# Fitting a minibinder to archaemetzincin

How can a small protein complement charged side chains, exposed backbone and nonpolar patches all at once? This is the problem posed by a site on archaemetzincin from Candidatus Thorarchaeota, approached here with a 69-residue minibinder.

Target sequence (possibly one domain of the protein): MCIFCFEGTPRELVDRLVDTNQDWFKRHFTEVLIHSEDLAVPEWSFVANRQQYKARFFLQALEDHAYLSNHALGVVDLDLFVPDLNFIFGSAQFGGNAIVALPRLRQSFYGLPNDDTIFFQRTVKEVFHELGHVMGLRHCTNYCVMQFSNSLADTDHKPDTYCKDCIRRLE

Starting binder: FFGKELTFEEVVKIVEEYEDPDDYYVNVEFENGKSAALSFKKFKEKKDELLNLIESGESLKLYIRPYQH

Folding the sequences together gives this model.
Amino acid sequence: MCIFCFEGTPRELVDRLVDTNQDWFKRHFTEVLIHSEDLAVPEWSFVANRQQYKARFFLQALEDHAYLSNHALGVVDLDLFVPDLNFIFGSAQFGGNAIVALPRLRQSFYGLPNDDTIFFQRTVKEVFHELGHVMGLRHCTNYCVMQFSNSLADTDHKPDTYCKDCIRRLE
Amino acid sequence: FFGKELTFEEVVKIVEEYEDPDDYYVNVEFENGKSAALSFKKFKEKKDELLNLIESGESLKLYIRPYQH
């Protein structure tokens, strides 16, 4: 699989994500690469009355860089939404690609003191969640990273691991 | 039409009816067990390539799926 940074994404975060979790990526995707060039932000995705970006255009941008039957993860440091939701932490396609949105994972988004440790932990959980969907996992009600997060508190309370039932579905 | 296997002709009809929706994509499963996910726009761009694979004898499974969050 390949990870793409959209313009404005801190590449150091993505470097650390891969370096810290090399065994996880090798186990689930055999190989992980970080693309050396940033992807342009699809500026037409911006919705002025929301001050947010429509998520599907970021997934569509990944389609231009992914081969058929390959998987891409896009990391986006912009606030994303989909129809009928106020925001998302990420979005994914079964057997396809995924994106993760960083702004709402930060303490500073909420006017709180910065905390790089919790930001990284939340980012790991969100990446594993969306890549779980890429691998064909649905939402889970067990103590599992595949729990649906309605809020940041939901993300903070779930683990960064798949439960036994989800692991069995991958095997 | 979600989650069920569709024919190529059924997918073409849906893609033409629901021009590039925000909430759905075409999922293609190849004989080798690999898969691809295409927006309706990208499916239109790849349509002739996919049809050529089918006409050459490749078995494709096609689905329309909602994005996951």
């Amino acid at each position: 699989m390949c990870i793409f940074c959209f313009e404005g994404t801190p590449r150091e975060l993505v470097d650390r994500l891969v370096d810290t979790n090399q065994d996880w990526f090798k186990r689930h995707f055999t190989e992980v690469l970080i693309h050396s060039e940033d992807l342009a932000v699809p500026e037409w995705s911006f919705v002025a009355n929301r001050q947010q970006y429509k998520a599907r255009f970021f997934l569509q941008a990944l389609e231009d860089h992914a081969y058929l039957s390959n998987h891409a993860l896009g990391v986006v440091d912009l606030d994303l939404f989909v129809p009928d939701l106020n925001f998302i932490f990420g979005s994914a396609q079964f057997g396809g690609n995924a994106i993760v949105a960083l702004p709402r994972l930060r303490q500073s988004f909420y006017g709180l003191p910065n905390d790089d440790t919790i930001f990284f932990q939340r980012t790991v959980k969100e990446v594993f969640h969306e890549l779980g969907h890429v691998m064909g996992l649905r939402h889970c009600t067990n103590y599992c990273v595949m729990q649906f997060s309605n809020s940041l508190a939901d993300t903070d309370h779930k683990p960064d691991t798949y439960c036994k039932d989800c692991i069995r579905r991958l095997e | 039409f979600f989650g069920k296997e569709l024919t190529f002709e059924e997918v073409v009809k849906i893609v033409e009816e629901y021009e590039d929706p925000d909430d759905y994509y075409v999922n293609v499963e190849f004989e080798n067990g690999k898969s691809a996910a295409l927006s309706f726009k990208k499916f239109k761009e790849k349509k002739d390539e996919l049809l050529n694979l089918i006409e050459s004898g490749e078995s494709l499974k096609l689905y329309i799926r909602p994005y996951q969050h």

All structures and outcomes here are computed predictions, not laboratory measurements. Each variant is compared with the parent, the best design so far. Replacements are always in the binder, and the residues they contact belong to the target.

## Variant 1

Lys42 to Arg alters a helix residue that rests against target Glu63 and forms a salt bridge with Asp64. The calculation shows no real preference, so the parent stays. Arginine keeps the bridge but loses the Glu63 packing.

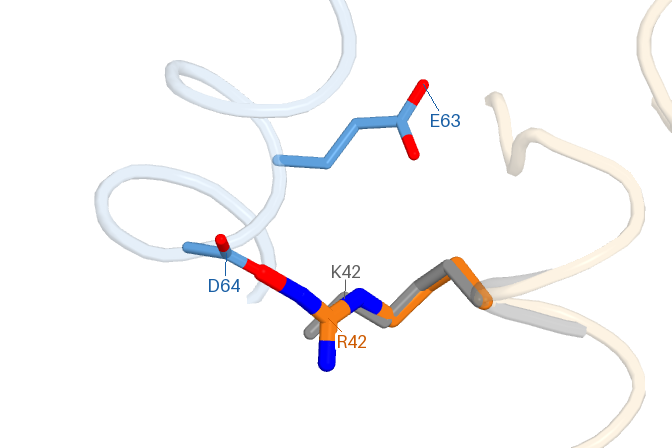
Lys42 to Arg near Glu63 and Asp64, with the old side chain gray, the new one orange and target residues blue. These views use one predicted model apiece and draw its polar contacts as dashes; the text goes by what most predictions agree on, which may be fewer bonds.

## Variant 2

The C-terminal His69 touches target Val82 and hydrogen-bonds to Ser91 and, through its backbone, His129. Changing His69 to Gln is predicted to stabilize the complex, giving a new parent. Glutamine preserves these interactions and also reaches Leu85 and Ile88. Its flexible chain probably fits the nonpolar patch while its amide satisfies Ser91.

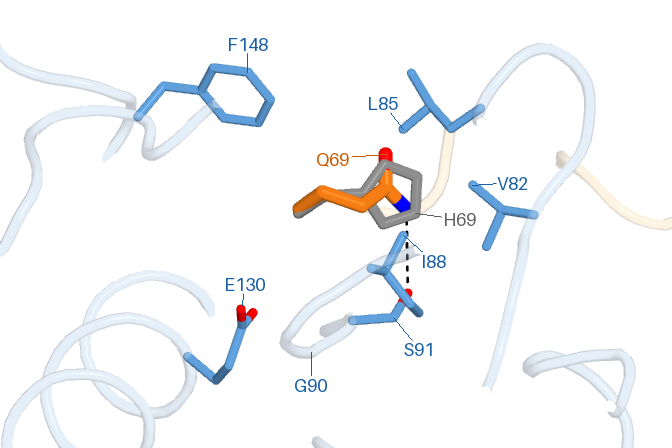
His69 to Gln among target Val82, Leu85, Ile88 and Ser91.

## Variant 3

Tyr67 to Lys replaces a loop residue lying against target Leu59 and Gln93. The calculation strongly disfavors it and finds no reliable binding arrangement. A slender, charged chain is presumably a poor substitute for a broad ring beside leucine.

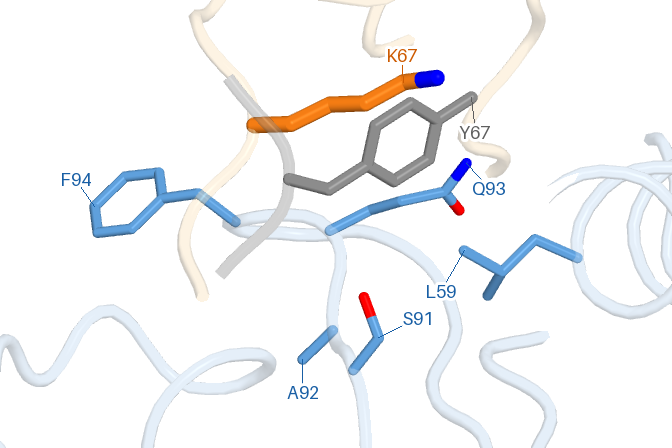
Tyr67 to Lys near target Leu59 and Gln93.

## Variant 4

Lys42 to Ile removes the charge paired with target Asp64. Predicted stability is essentially unchanged, and the parent stands. Isoleucine still leans on Glu63, suggesting that the lost salt bridge contributes little overall.

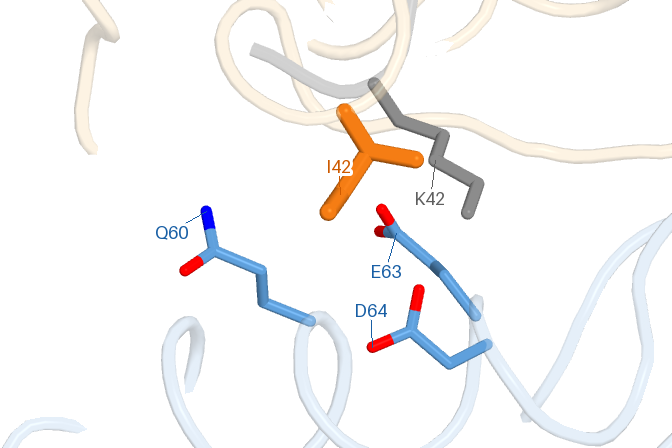
Lys42 to Ile beside target Gln60, Glu63 and Asp64.

## Variant 5

Asp22 to Asn accompanies Gln69 to Ala. The aspartate pairs with target Lys54 and Arg56, while the glutamine contacts Ser91 and the Val82 patch. The pair is predicted to destabilize the complex greatly. Asn22 offers only a hydrogen bond to Arg56, and Ala69 keeps only the backbone bond to His129. Either loss could be responsible.

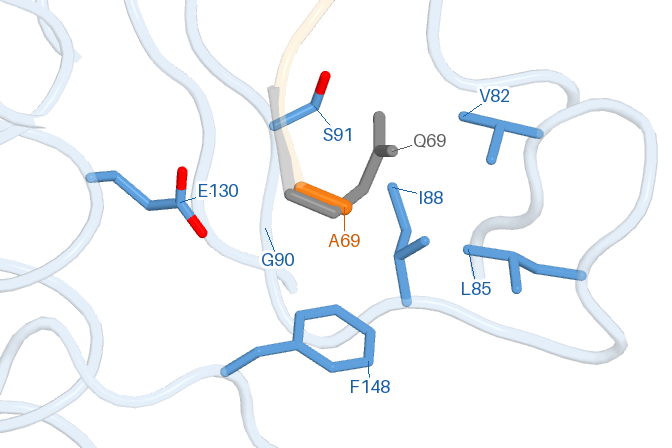
Gln69 to Ala near target Val82, Leu85, Ile88 and Ser91.

## Variant 6

Gln68 to Ile and Gln69 to Phe make the tail hydrophobic. Gln68 touches target Phe94 and His133 and bonds through its backbone to Ser91 and Ala92; Gln69 bonds to Ser91. The calculation disfavors this variant. Ile68 preserves its position's contacts and Phe69 packs extensively, but the ring cannot hydrogen-bond to Ser91, a possible cause.

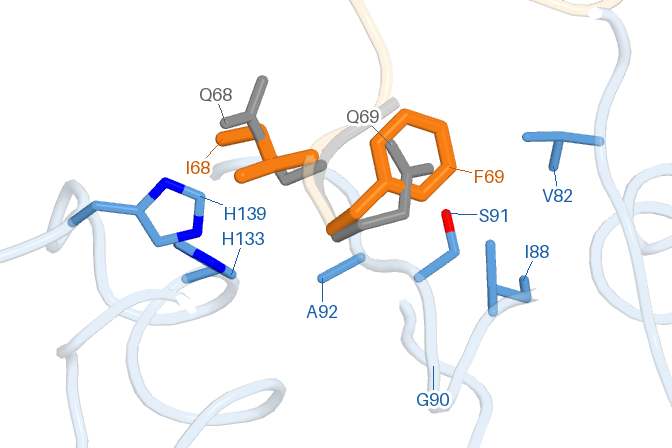
Gln68 to Ile and Gln69 to Phe near target Val82, Ser91, Ala92 and His133.

## Variant 7

This variant combines Tyr25 to Phe, Asn27 to Arg, Lys46 to Arg and Gln69 to His. Tyr25 bonds to the backbone of target Phe94, which Asn27 grazes. Lys46 touches target Tyr67, and Gln69 the Val82 patch.

Substantial destabilization is predicted. Phe25 loses the backbone bond, Arg27 gains one, and Arg46 keeps its contact. His69 gives up Leu85 and Ile88, reversing an earlier gain, though it need not explain the whole decline.

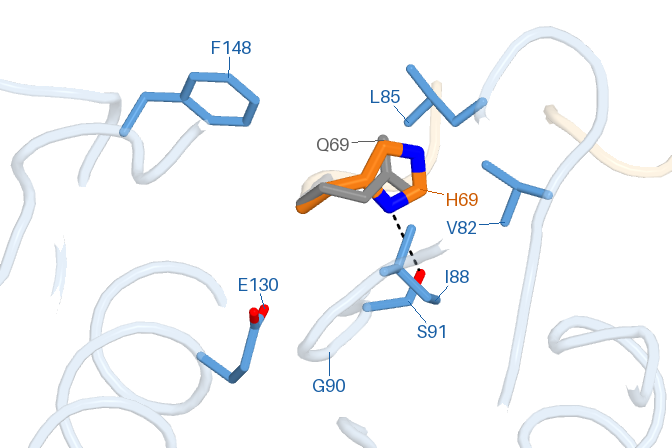
Gln69 to His near target Val82, Leu85, Ile88 and Ser91.

## Variant 8

Asp20 to Ile replaces a loop carboxylate that pairs with target Arg56 and hydrogen-bonds to Gln60. The replacement is predicted to destabilize the complex. Isoleucine finds no lasting partner, and the binder's Asp22 loses its bridge to Lys54. Asp20 therefore seems to help position the whole loop.

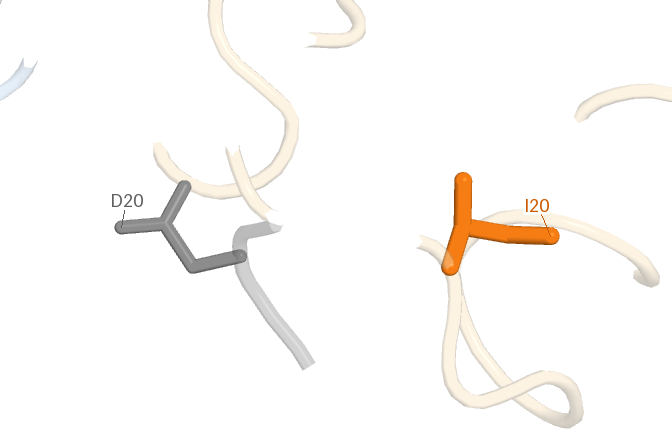
Asp20 to Ile, with the old binder overlaid on the new pose and no target residue near enough to draw.

## Variant 9

Here the replacements are Asp22 to Gln, Tyr25 to Thr, Ser35 to Thr and Leu50 to Tyr. The original residues meet, respectively, target Lys54 and Arg56, Gln93 and Phe94, Ser69 and Gly95, and, marginally, Tyr67.

The combination is disfavored. Gln22 merely rests on Arg56, Thr25 bonds to Gln93, Thr35 keeps Gly95 but loses Ser69, and Tyr50 makes no stable contact. Losing the charge at 22 is one plausible cause.

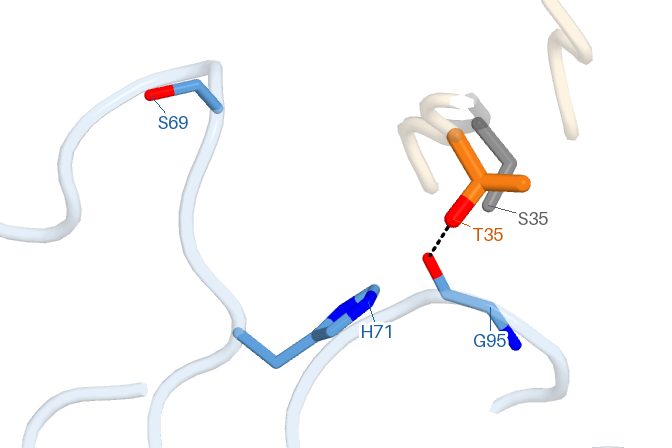
Ser35 to Thr near target Ser69, His71 and Gly95.

## Variant 10

Tyr25 to Phe is paired with Ala37 to Gly. Both strand residues touch target Gln93, and the tyrosine also bonds to the Phe94 backbone. The calculation strongly favors the pair, which becomes the parent.

Phe25 now lies against Gln93 and Phe94, the binder's Asn27 takes up the backbone bond, and Gly37 only brushes the target. Removing a hydroxyl and a methyl may let the strands settle closer. Phe25 also appeared in the disfavored variant 7, and neither replacement is tested alone.

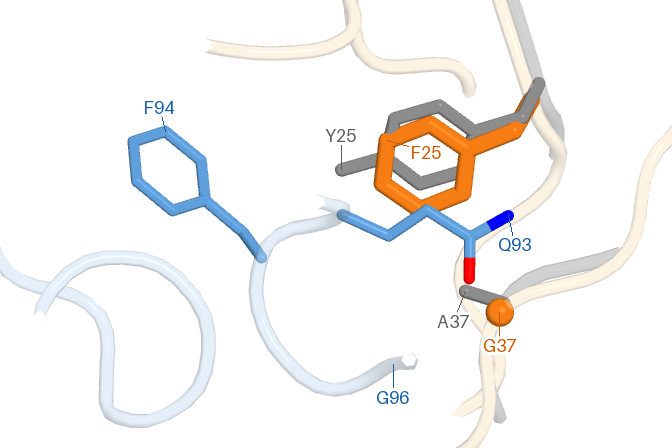
Tyr25 to Phe and Ala37 to Gly beside target Gln93, Phe94 and Gly96.

## Variant 11

Ser35 to Thr adds a methyl to a strand residue that touches target Gly95 and bonds to its backbone. The predicted effect is negligible, so the parent remains. Threonine's hydroxyl apparently does the same job.

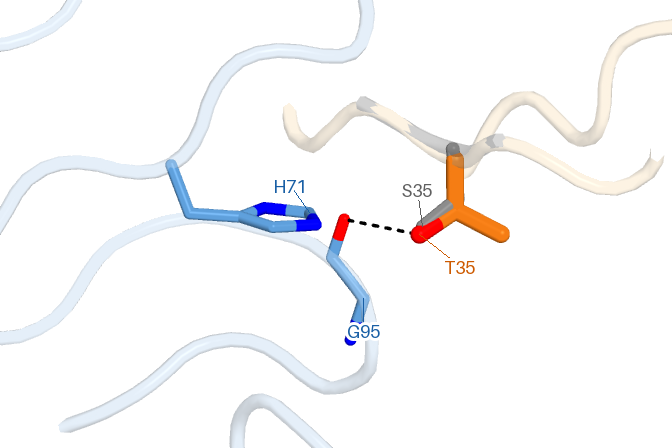
Ser35 to Thr near target His71 and Gly95.

## Variant 12

Asn27 to Gln, Glu29 to Lys, Lys42 to Arg and Arg65 to Tyr arrive together. Asn27 and Arg65 meet target Phe94, Lys42 meets Glu63 and Asp64, and Glu29 has no regular partner. The set is predicted to stabilize the complex and is carried forward.

Gln27 keeps the backbone bond, Lys29 remains unengaged, and Arg42 spreads across Gln60, Glu63 and Asp64. Tyr65 places a ring against Phe94. Aromatic packing may help, but the gain belongs to the group; Arg42 alone was neutral in the starting design.

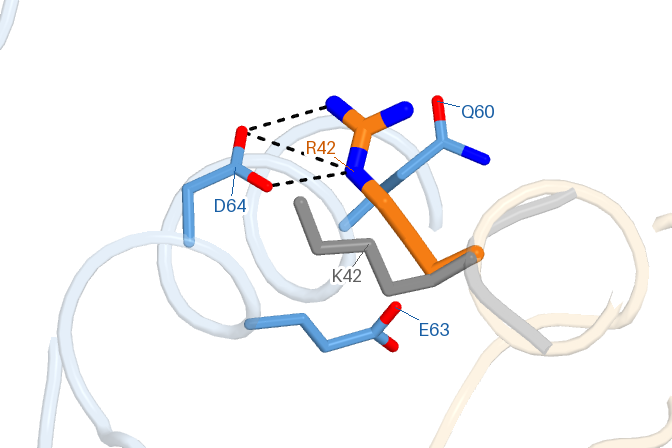
Lys42 to Arg against target Gln60, Glu63 and Asp64.

## Variant 13

Asp20 to Ser and Phe25 to Arg alter residues that engage target Arg56 and Gln60, and Gln93 and Phe94, respectively. A large destabilization is predicted, with no dependable pose. Losing both charge pairing and ring packing probably undermines separate parts of the interface.

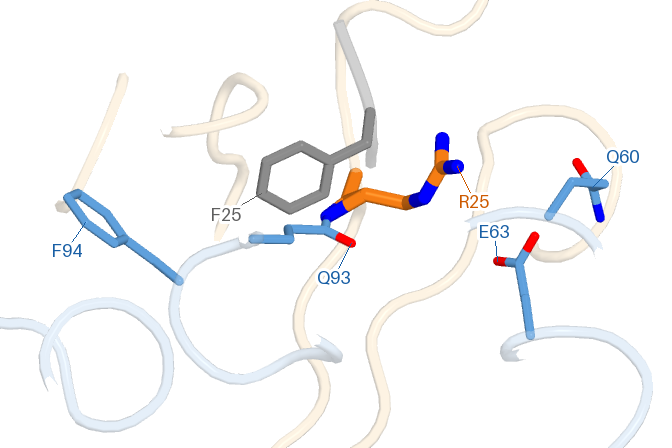
Phe25 to Arg near target Gln93 and Phe94.

## Variant 14

This variant joins Lys34 to Glu, Ser35 to Lys, Lys41 to Ser and Gln69 to Tyr. The parent residues contact, in order, target Ser69, Gly95, Gln60 (faintly), and Ser91 with the Val82 patch.

The calculation heavily disfavors it. Glu34 and Ser41 gain hydrogen bonds to target Ser69 and Gln60, but Lys35 loses the bond to Gly95 and Tyr69 the bond to Ser91. These losses may outweigh the gains.

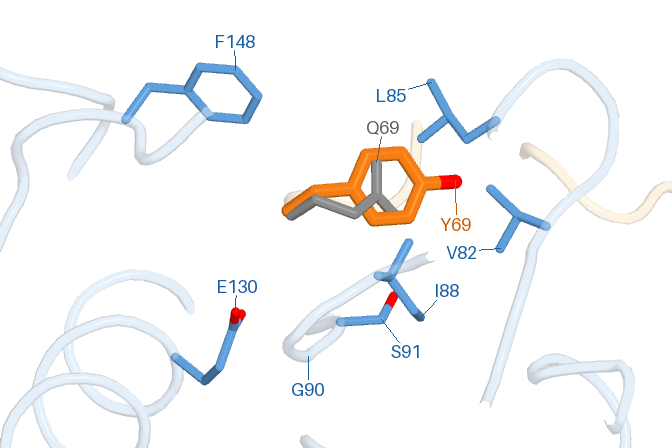
Gln69 to Tyr among target Val82, Leu85, Ile88 and Ser91.

## Variant 15

Ser35 to Thr returns with Ala36 to Lys. Both positions bond to target Gly95, the alanine backbone to backbone, and Ala36 also touches Leu68. The pair is predicted to destabilize the complex. Thr35 retains its contacts, whereas Lys36 loses the backbone pairing and Leu68, suggesting that its long chain fits poorly.

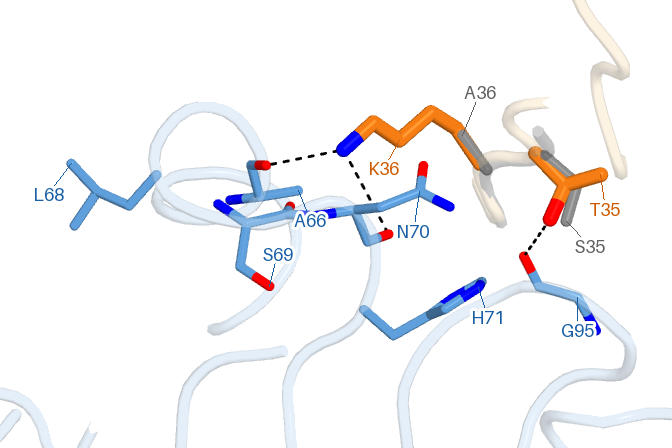
Ser35 to Thr and Ala36 to Lys near target Ala66, Leu68 and Gly95.

## Variant 16

Ser35 to Thr, beside target Gly95, is now made alone in this parent. The calculation is indifferent, and serine stays. The Gly95 contacts persist, pointing to Lys36 as the liability in variant 15.

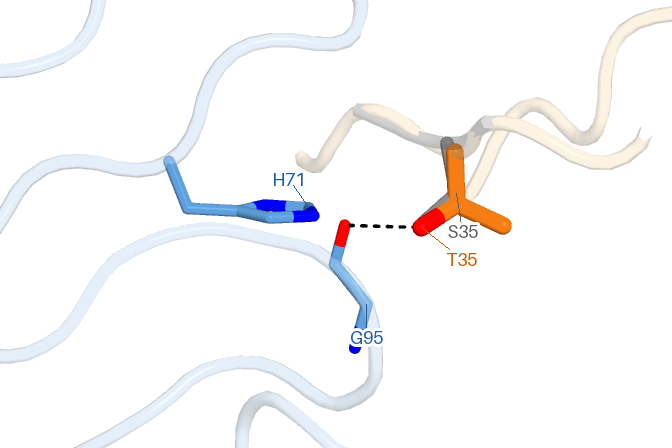
Ser35 to Thr beside target His71 and Gly95.

## Variant 17

Ala36 to Lys is combined with Lys41 to Glu. Ala36 contacts target Leu68 and Gly95, while Lys41 skims Gln60. This variant is disfavored by the calculation. Lys36 again loses the backbone pairing. Glu41 forms a salt bridge with Arg56, but the binder's Asp20 loses its own, so the new carboxylate may simply displace the old.

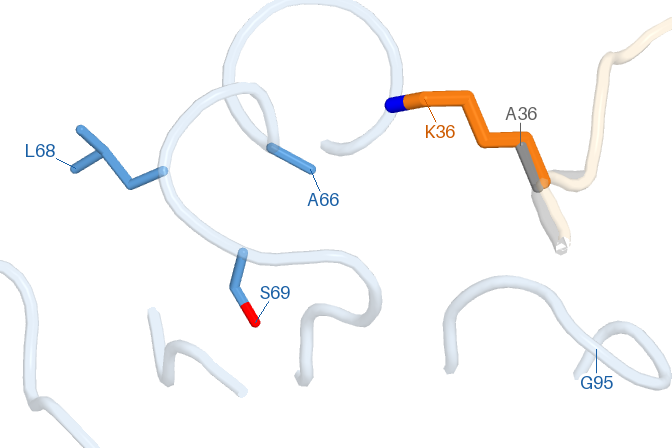
Ala36 to Lys near target Ala66, Leu68, Ser69 and Gly95.

## What the target asks of a binder

The best design is variant 12, which the calculation favors greatly over the start and models with a confident interface.

Its sequence: FFGKELTFEEVVKIVEEYEDPDDYFVQVKFENGKSAGLSFKRFKEKKDELLNLIESGESLKLYIYPYQQ

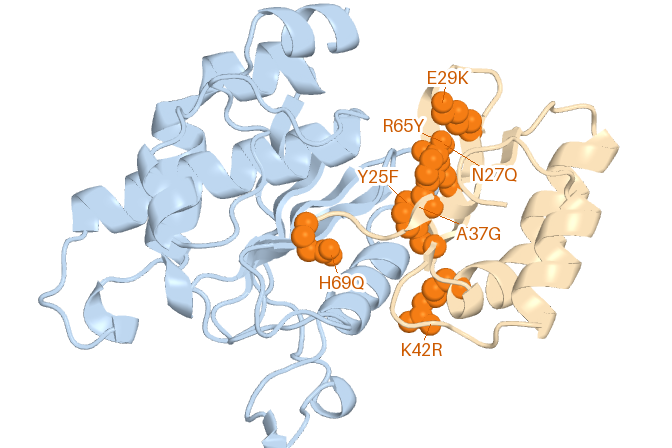
The final complex, with the target pale blue, the binder pale orange and side chains that differ from the start as orange spheres.

The predictions favor aspartates at binder positions 20 and 22, facing the target's Lys54 and Arg56. In the tail, they favor an aromatic Tyr67 against Leu59, backbone bonding from position 68 to Ser91 and Ala92, and Gln69, which combines nonpolar packing with a hydrogen bond to Ser91.

Along target Gln93 to Gly95, the favored arrangement has rings at binder positions 25 and 65, an amide at 27 and small residues at 36 and 37, although these preferences come from combined replacements. Position 35 accepts serine or threonine, and 42 tolerates lysine, arginine or isoleucine.

The calculations argue against neutralizing the acidic loop, placing lysine at 36 or 67, or trading the terminal glutamine for a ring.